# Editing a nanobody against a LytR/AlgR family response regulator

The target was a DNA-binding LytR/AlgR family response regulator from Arcicella.

Target sequence: MKKLYLTKSSQIALNEILYLKSDENYTTVHTTNQERLLVARTLRVMQERINDEFTFIRISNNHVVNIHFMNGWRKEDKKLLIILEDGQELIVSRRRISDFREAIRKTPKAILLKKKQSQVKNIKTL

Starting nanobody, numbered sequentially along the chain: EVQLVESGGGLVKPGGSLRLSCAASGFTLSTDSMAWFRQAPGKEREFVSAIFRSGGRIYADSVKGRFTISRDNAKNSLYLQMNSLRAEDTAVYYCARGDLDVMRVSGKSMQYWGQGTLVTVSS

Predicted complex (target, then binder):
């Protein structure tokens, strides 16, 4: 089981992470059991420690999303939105859309086939 | 023996300010992560603010920009400056200590709690 070491004395399994959010110089880890962990490390550092760019996708300066908990994505006007399992929608920053599409293209089809239930409008199939 | 004693609560009108203090004994406050939580009547305790050993500060969205957490190492004390107070800020405020650079927002990771100080924001 792969783990993320939050500090020297604290860790969490990667499959318990829904997404990570940055606020200035700290990171909030949103977990699948609705708990939030506040970590005195930057999102960049946390992403480097995860070291799994195919599963944990940086969608903006402030968010890294675990693709296993993404239900899909949709286009609204000029925005690309990620839909999480809890119903939240997060905006993919314009400059990261190409990187996001590349990450999805490299994602195993078995994972992507579970996501077809989302409202995917104006987005071509991957 | 670890003790945390809050003070500075009281009655204040909306838009007003209060400064809460938390005097720590039995440990050196600057070597730990410290937090403020609050509990309104009939509600669950909620996270307000934290300061990590590194000096990093975190605020709940509901208080960001209005509240400031700080510490005074010489007095071994933690403070919460509360400005632009609103009726929804009415609660018992608690000082808490954790010994990790990671905190659960639920407060379940905090090992020591003060007795609380009541803040009432009312016309």
């Amino acid at each position: 089981m792969k783990k993320l070491y939050l500090t020297k004395s604290s860790q969490i399994a990667l499959n318990e992470i829904l997404y990570l959010k940055s606020d200035e110089n700290y990171t909030t880890v949103h977990t699948t059991n609705q708990e939030r962990l506040l970590v005195a490390r930057t999102l960049r550092v946390m992403q480097e420690r995860i070291n799994d760019e195919f599963t944990f996708i940086r969608i903006s300066n402030n968010h890294v999303v675990n693709i296993h908990f993404m239900n899909g994505w949709r286009k609204e006007d000029k925005k690309l939105l990620i839909i999480l399992e809890d119903g939240q929608e997060l905006i993919v920053s314009r400059r990261r859309i190409s990187d996001f599409r590349e990450a999805i293209r490299k994602t195993p089809k078995a994972i992507l086939l579970k996501k077809k239930q989302s409202q995917v409008k104006n987005i071509k199939t991957l | 023996e670890v003790q945390l004693v809050e003070s500075g609560g009281g009655l204040v009108k909306p838009g007003g300010s209060l400064r809460l203090s938390c005097a720590a004994s039995g440990f050196t406050l600057s070597t730990d992560s410290m937090a403020w939580f609050r509990q309104a009547p009939g509600k669950e305790r909620e996270f307000v603010s934290a300061i990590f050993r590194s000096g990093g500060r975190i605020y709940a969205d509901s208080v960001k920009g209005r509240f400031t957490i700080s510490r005074d190492n010489a007095k071994n004390s933690l403070y919460l400056q509360m400005n632009s107070l609103r009726a929804e800020d009415t609660a018992v405020y608690y000082c808490a200590r954790g010994d990790l650079d990671v905190m659960r927002v639920s407060g379940k990771s905090m090992q020591y709690w003060g007795q609380g100080t009541l803040v009432t924001v009312s016309s």

Every structure and binding effect described here was predicted by computation, and none was measured in a laboratory.

## Trial 1: G56I

We began in the binder's CDR2 with G56I, at a glycine that had no lasting contact with the target. The variant ranked far higher than the starting design and became the reference, the design on which further edits were built and judged.

The new isoleucine lay against target N25, Y26 and A40, and nearby binder F52 picked up a contact with target V39. Glycine has no side chain to offer, so a compact, branched one probably filled open space and may also have steadied the loop.

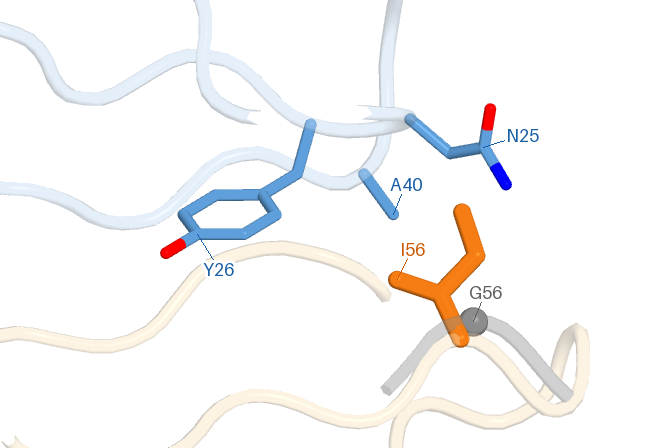
G56I beside target N25, Y26 and A40, with the old side chain in gray, the new one in orange and target residues in blue. Only one of the repeated predictions is pictured each time, with dashes for its possible hydrogen bonds; the text counts only contacts that most of the models share.

## Trial 2: D101L

In CDR3, D101L replaced an aspartate that formed a salt bridge with target R41. It also rested on target A40 and shared a backbone hydrogen bond with it. This edit was expected to reduce affinity, and the reference stood.

Leucine kept the backbone bond and leaned on target T7 and R41, but it could not pair with a charge. Binder F52 also lost target V39, and binder V102 lost target T7. Nonpolar contact with the arginine seemed a poor exchange for the salt bridge.

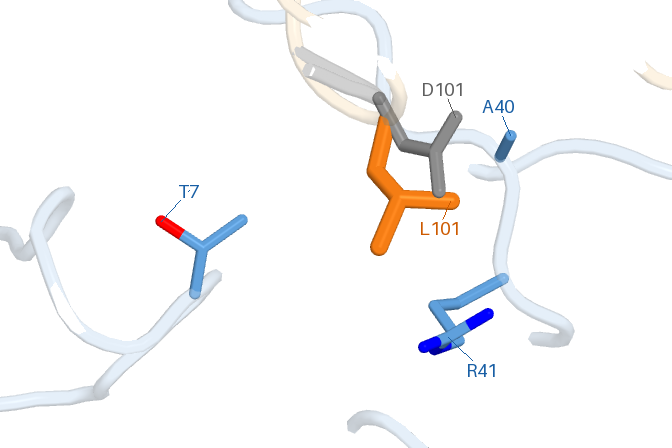
D101L with target T7, A40 and R41.

## Trial 3: R104Y and V105G

Two neighbors changed together in R104Y and V105G. R104 had lain against target E35 and L37, while V105 had touched target R36 and L38 and made hydrogen bonds through its backbone to E35 and R36. The pair scored far below the reference and was dropped.

The variant could not be placed reliably on the target, so we had no new contacts to read. Valine favors an extended backbone, and flexible glycine might have loosened the pairing with the target strand, but this trial did not separate the edits.

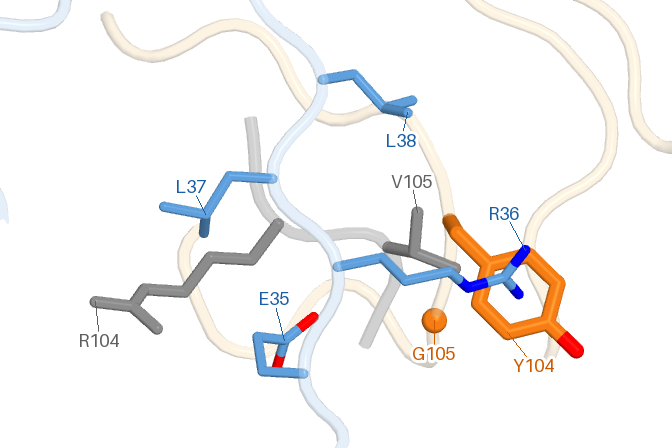
R104Y and V105G laid onto the earlier design's pose, with target E35, R36, L37 and L38.

## Trial 4: I56T and R104S

I56T altered the residue touching target N25, Y26 and A40, and R104S shortened the one lying along target E35 and L37. The variant ranked about level with the reference, which stayed in place.

Threonine only grazed N25 and Y26, and serine reached E35 but not L37. Meanwhile, binder D99 gained a hydrogen bond to target T7. That bond may have offset the lost packing, or these positions may simply have tolerated smaller side chains.

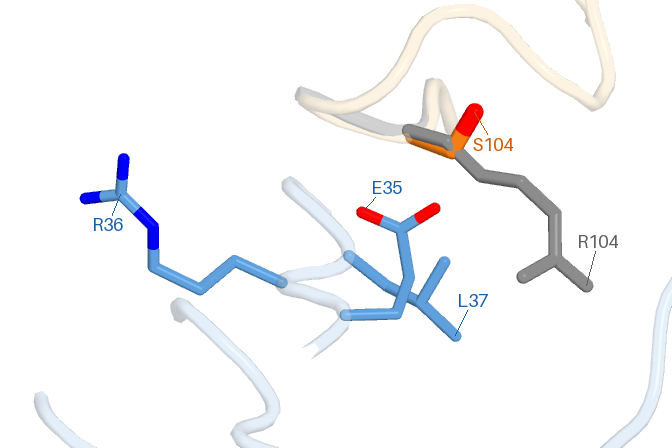
R104S with target E35, R36 and L37.

## Trial 5: S54M and S106A

Next came two serines, in S54M and S106A. S54 had only brushed target A40, whereas S106 had made both backbone and side-chain hydrogen bonds to target E35. Together the edits were expected to hurt badly, and neither was kept.

No dependable binding geometry emerged. Alanine lacks the hydroxyl that bonded to the glutamate, which offered one explanation, but the longer methionine might equally have been hard to fit into CDR2.

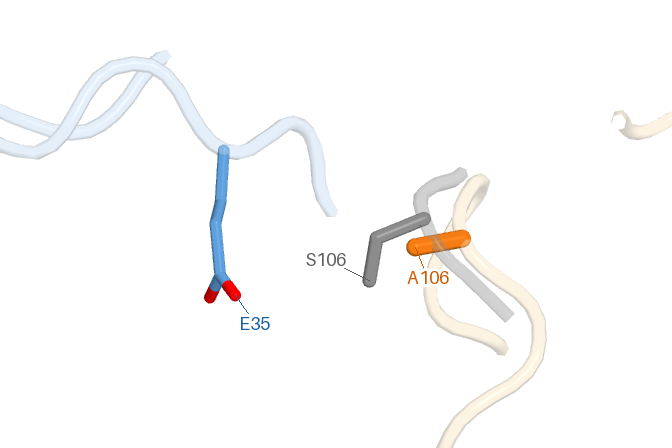
S106A beside target E35.

## Trial 6: S54F and V105Y

S54F put a ring at that light contact with target A40. V105Y put another where valine had touched target R36 and L38 and bonded through its backbone to E35 and R36. This variant ranked far lower, leaving the reference unchanged.

F54 found no stable partner, while Y105 preserved the valine's contacts. Elsewhere, binder K64 gained a salt bridge to target D23, and binder F52 lost target V39. Those shifts hardly explained so large a drop, though the bulk of either ring could have been a burden.

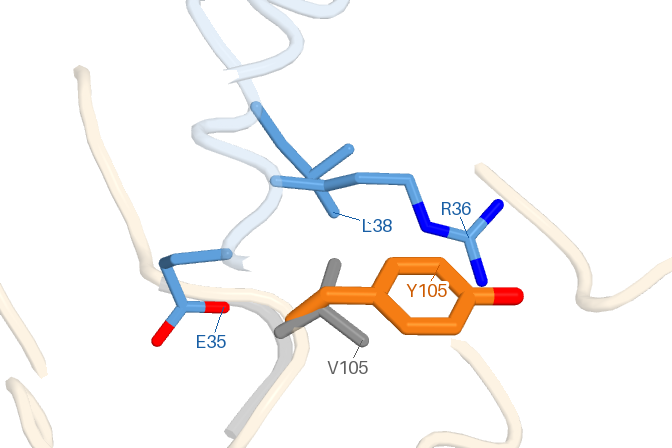
V105Y with target E35, R36 and L38.

## Trial 7: F52S and D101K

F52S removed a ring that covered target L38, V39 and A40, and D101K reversed the charge of the residue that held A40 and paired with target R41. The combination was expected to reduce affinity sharply and was set aside.

The model gave no trustworthy arrangement of the complex. Either edit could plausibly have been responsible, since serine would leave a hydrophobic patch uncovered and lysine would bring a positive charge up to an arginine.

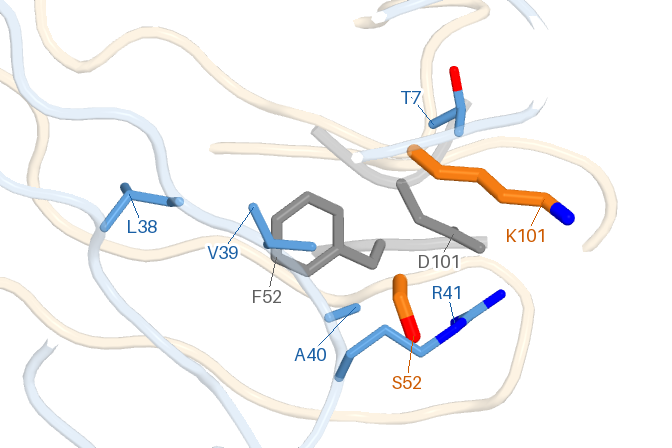
D101K and F52S with target T7, L38, V39, A40 and R41.

## Trial 8: I58L and D101N

I58L moved the branch point of a side chain resting on target Y26 and L38. With it, D101N swapped the acid facing target A40 and R41 for a neutral amide. The result scored far below the reference, so both edits were discarded.

Again, the binder's placement was too uncertain to interpret. Losing the negative charge at 101 was a likely contributor, as the leucine and lysine variants had also fallen, but the altered shape at 58 could have mattered too.

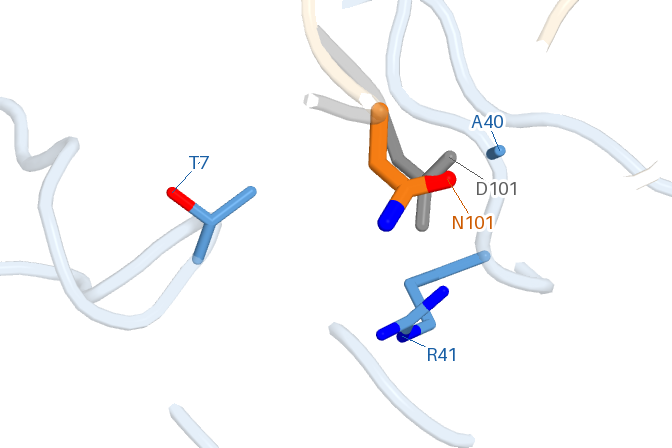
D101N with target T7, A40 and R41.

## Trial 9: I58V and R104Y

I58V trimmed the side chain on target Y26 and L38, while R104Y replaced the arginine along target E35 and L37. This pair was expected to enhance affinity, and both edits joined G56I in the new reference.

Each new side chain kept its predecessor's partners. Binder K108 gained a salt bridge to E35, while binder V105 and S106 lost their backbone bonds to it and binder F52 lost target V39. A rearrangement around E35 may have helped, as may a better fit at 58, but neither edit could take the credit alone. Seeing tyrosine tolerated here did point suspicion at V105G in trial 3.

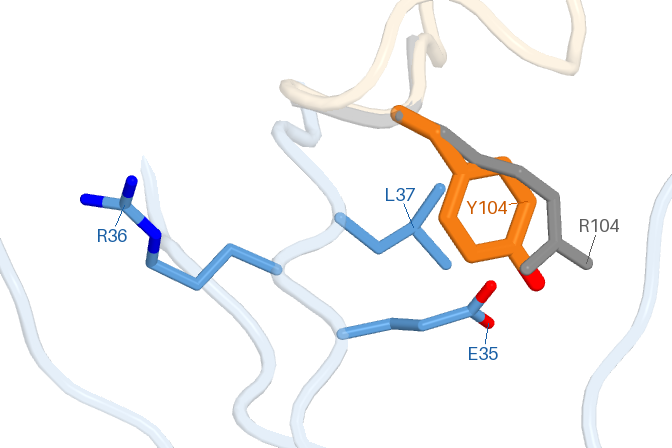
R104Y with target E35, R36 and L37.

## Trial 10: F52W and I56Y

Back in CDR2, F52W enlarged the ring on target L38 and A40, and I56Y enlarged the residue meeting target N25, Y26 and A40. The variant ranked far lower than the reference and went no further.

Tryptophan retained only L38 and tyrosine only N25, so the bigger side chains actually reached less of the target. One or both were probably too large to settle into this patch.

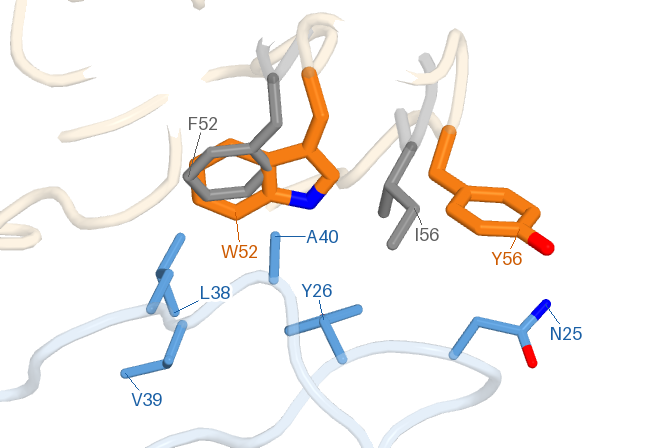
I56Y and F52W with target N25, Y26, L38, V39 and A40.

## Trial 11: D99S and V105Y

D99S changed an aspartate that skimmed target T7, S9 and S10. It came with V105Y, at the valine that touched target R36 and L38 and paired with the R36 backbone. These edits were expected to hurt, and the reference held.

Serine made no persistent contact, and tyrosine again reproduced the valine's interactions, so the contacts gave no clear cause. Both variants carrying Y105 had now fallen, which suggested a preference for valine, although each carried a second edit.

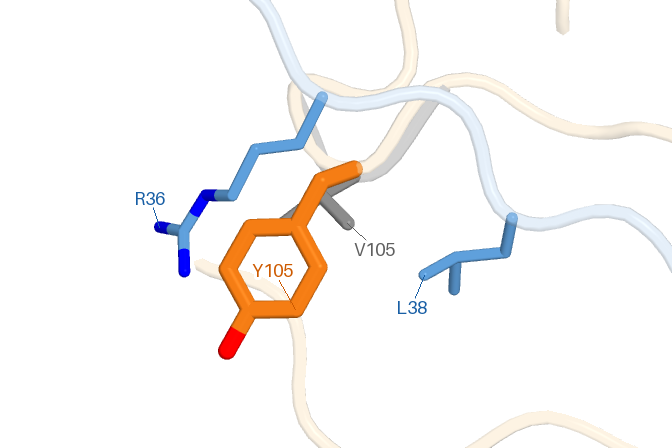
V105Y beside target R36 and L38.

## Trial 12: Y104F

Y104F removed just the hydroxyl from the tyrosine lying against target E35 and L37. It scored below the reference, so tyrosine stayed.

Phenylalanine touched the same residues, leaving the difference unexplained by contacts. Perhaps a large, wholly nonpolar ring was less comfortable beside the charged glutamate than one with a polar tip.

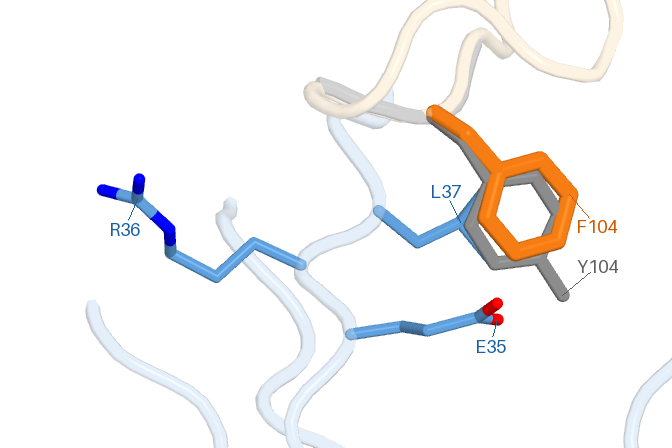
Y104F with target E35, R36 and L37.

## Trial 13: R57K and Y104A

R57K exchanged one positive residue for another at a glancing contact with target Y26, and Y104A removed the whole ring from target E35 and L37. Predicted affinity was about unchanged, and the edits were not carried forward.

Lysine still brushed Y26, and alanine touched only E35. Binder K108 lost its salt bridge, but hydrogen bonds to E35 returned from the binder's V105 backbone and from both backbone and side chain of S106. The loop seemed to have alternative ways of holding this glutamate, which could explain why the ring was dispensable here.

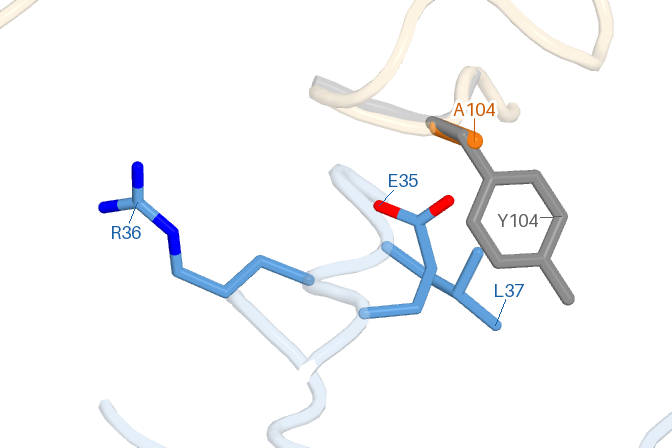
Y104A with target E35, R36 and L37.

## Trial 14: D99P and L100I

D99P and L100I sat near the start of CDR3, where D99 had lightly touched target T7, S9 and S10 and L100 had no regular partner. The variant scored above the reference and took its place, carrying both edits forward.

P99 merely grazed target S10, as I100 did target T7. Farther along, however, binder V102 gained contact with S10, and binder S106 regained a hydrogen bond to target E35. Proline and isoleucine both restrict the backbone, so the pair may have worked by shaping the loop.

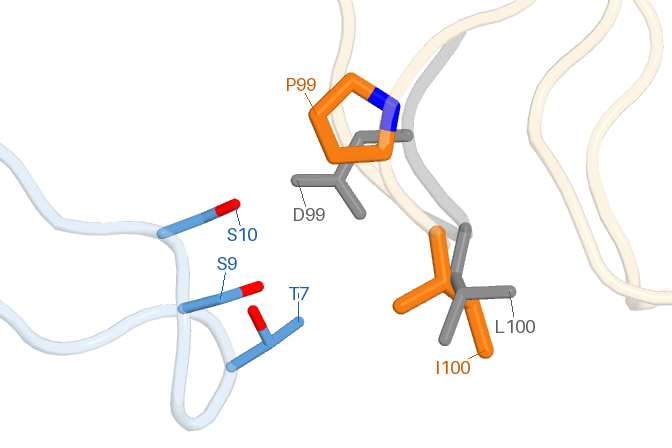
D99P and L100I with target T7, S9 and S10.

## Trial 15: V58I and M110Y

V58I restored isoleucine where valine had rested on target Y26 and L38, and M110Y changed a CDR3 residue with no sustained target contact. The edits were expected to hurt considerably and were left behind.

I58 met the same partners and Y110 gained none, while binder D101 lost its packing against target R41. That seemed too little to account for the fall. Tyrosine might have disturbed the loop from within, but its effect could not be separated from that of I58.

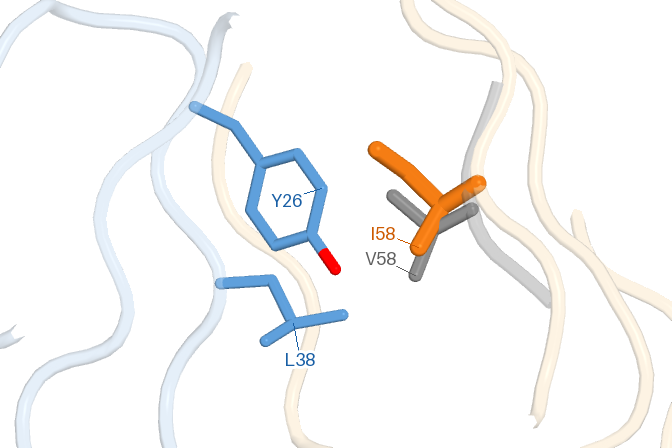
V58I beside target Y26 and L38.

## Trial 16: R57I

R57I put a hydrophobic side chain in place of the arginine that skimmed target Y26. It scored about even with the reference, which was retained.

Isoleucine made no consistent contact with the target. Together with the lysine variant, this suggested that position 57 contributed little to the interface.

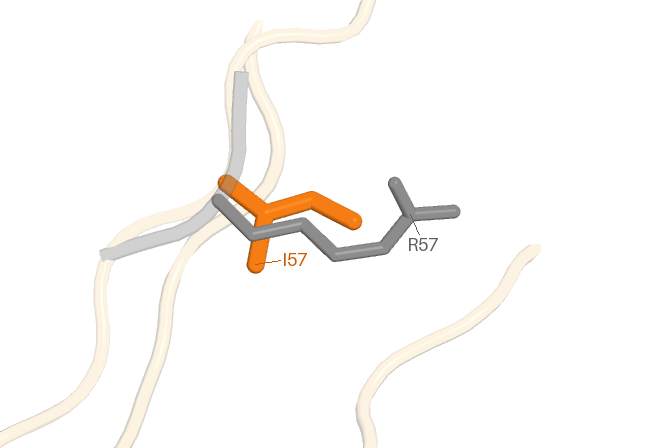
R57I, with no target residue close enough to be drawn.

## The best design and what the predictions favored

The best design overall came from trial 14. It carried G56I, I58V, D99P, L100I and R104Y, ranked far higher than the start, and had a confidently predicted interface.

Final sequence: EVQLVESGGGLVKPGGSLRLSCAASGFTLSTDSMAWFRQAPGKEREFVSAIFRSGIRVYADSVKGRFTISRDNAKNSLYLQMNSLRAEDTAVYYCARGPIDVMYVSGKSMQYWGQGTLVTVSS

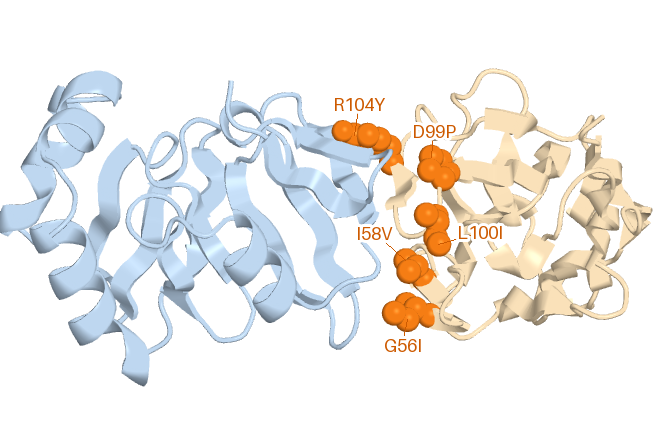
The whole final complex, with the target in pale blue, the binder in pale orange and side chains that differ from the start as orange spheres.

So what did this target want? The predictions favored a CDR3 running along its exposed backbone, with binder D101, M103 and V105 hydrogen bonded to target A40, L38 and R36, respectively. Polar contacts held both ends: the acid at 101 paired with target R41, while binder S106 and K108 engaged target E35. Binder V102 rested on target L6 and S10, and the preceding P99 and I100 were favored as a pair. Position 104 was more permissive, though tyrosine ranked above phenylalanine.

Beside that strand, the predictions favored hydrophobic side chains of the right size. Binder F47, F52, V58, M103 and V105 gathered around target L38, although F47 and M103 were never varied. A compact side chain at 56, facing target N25, Y26 and A40, gave the only gain traceable to a single edit.

The clearest thing to avoid was giving up the negative charge at 101. Paired edits also argued, less directly, against glycine or tyrosine at 105, bulky residues at 54, serine at 52, alanine at 106, and enlarging 52 and 56 or 58 and 110 together. The predictions favored preserving the backbone pairing and its flanking charges, with side chains just large enough to cover the surface between them.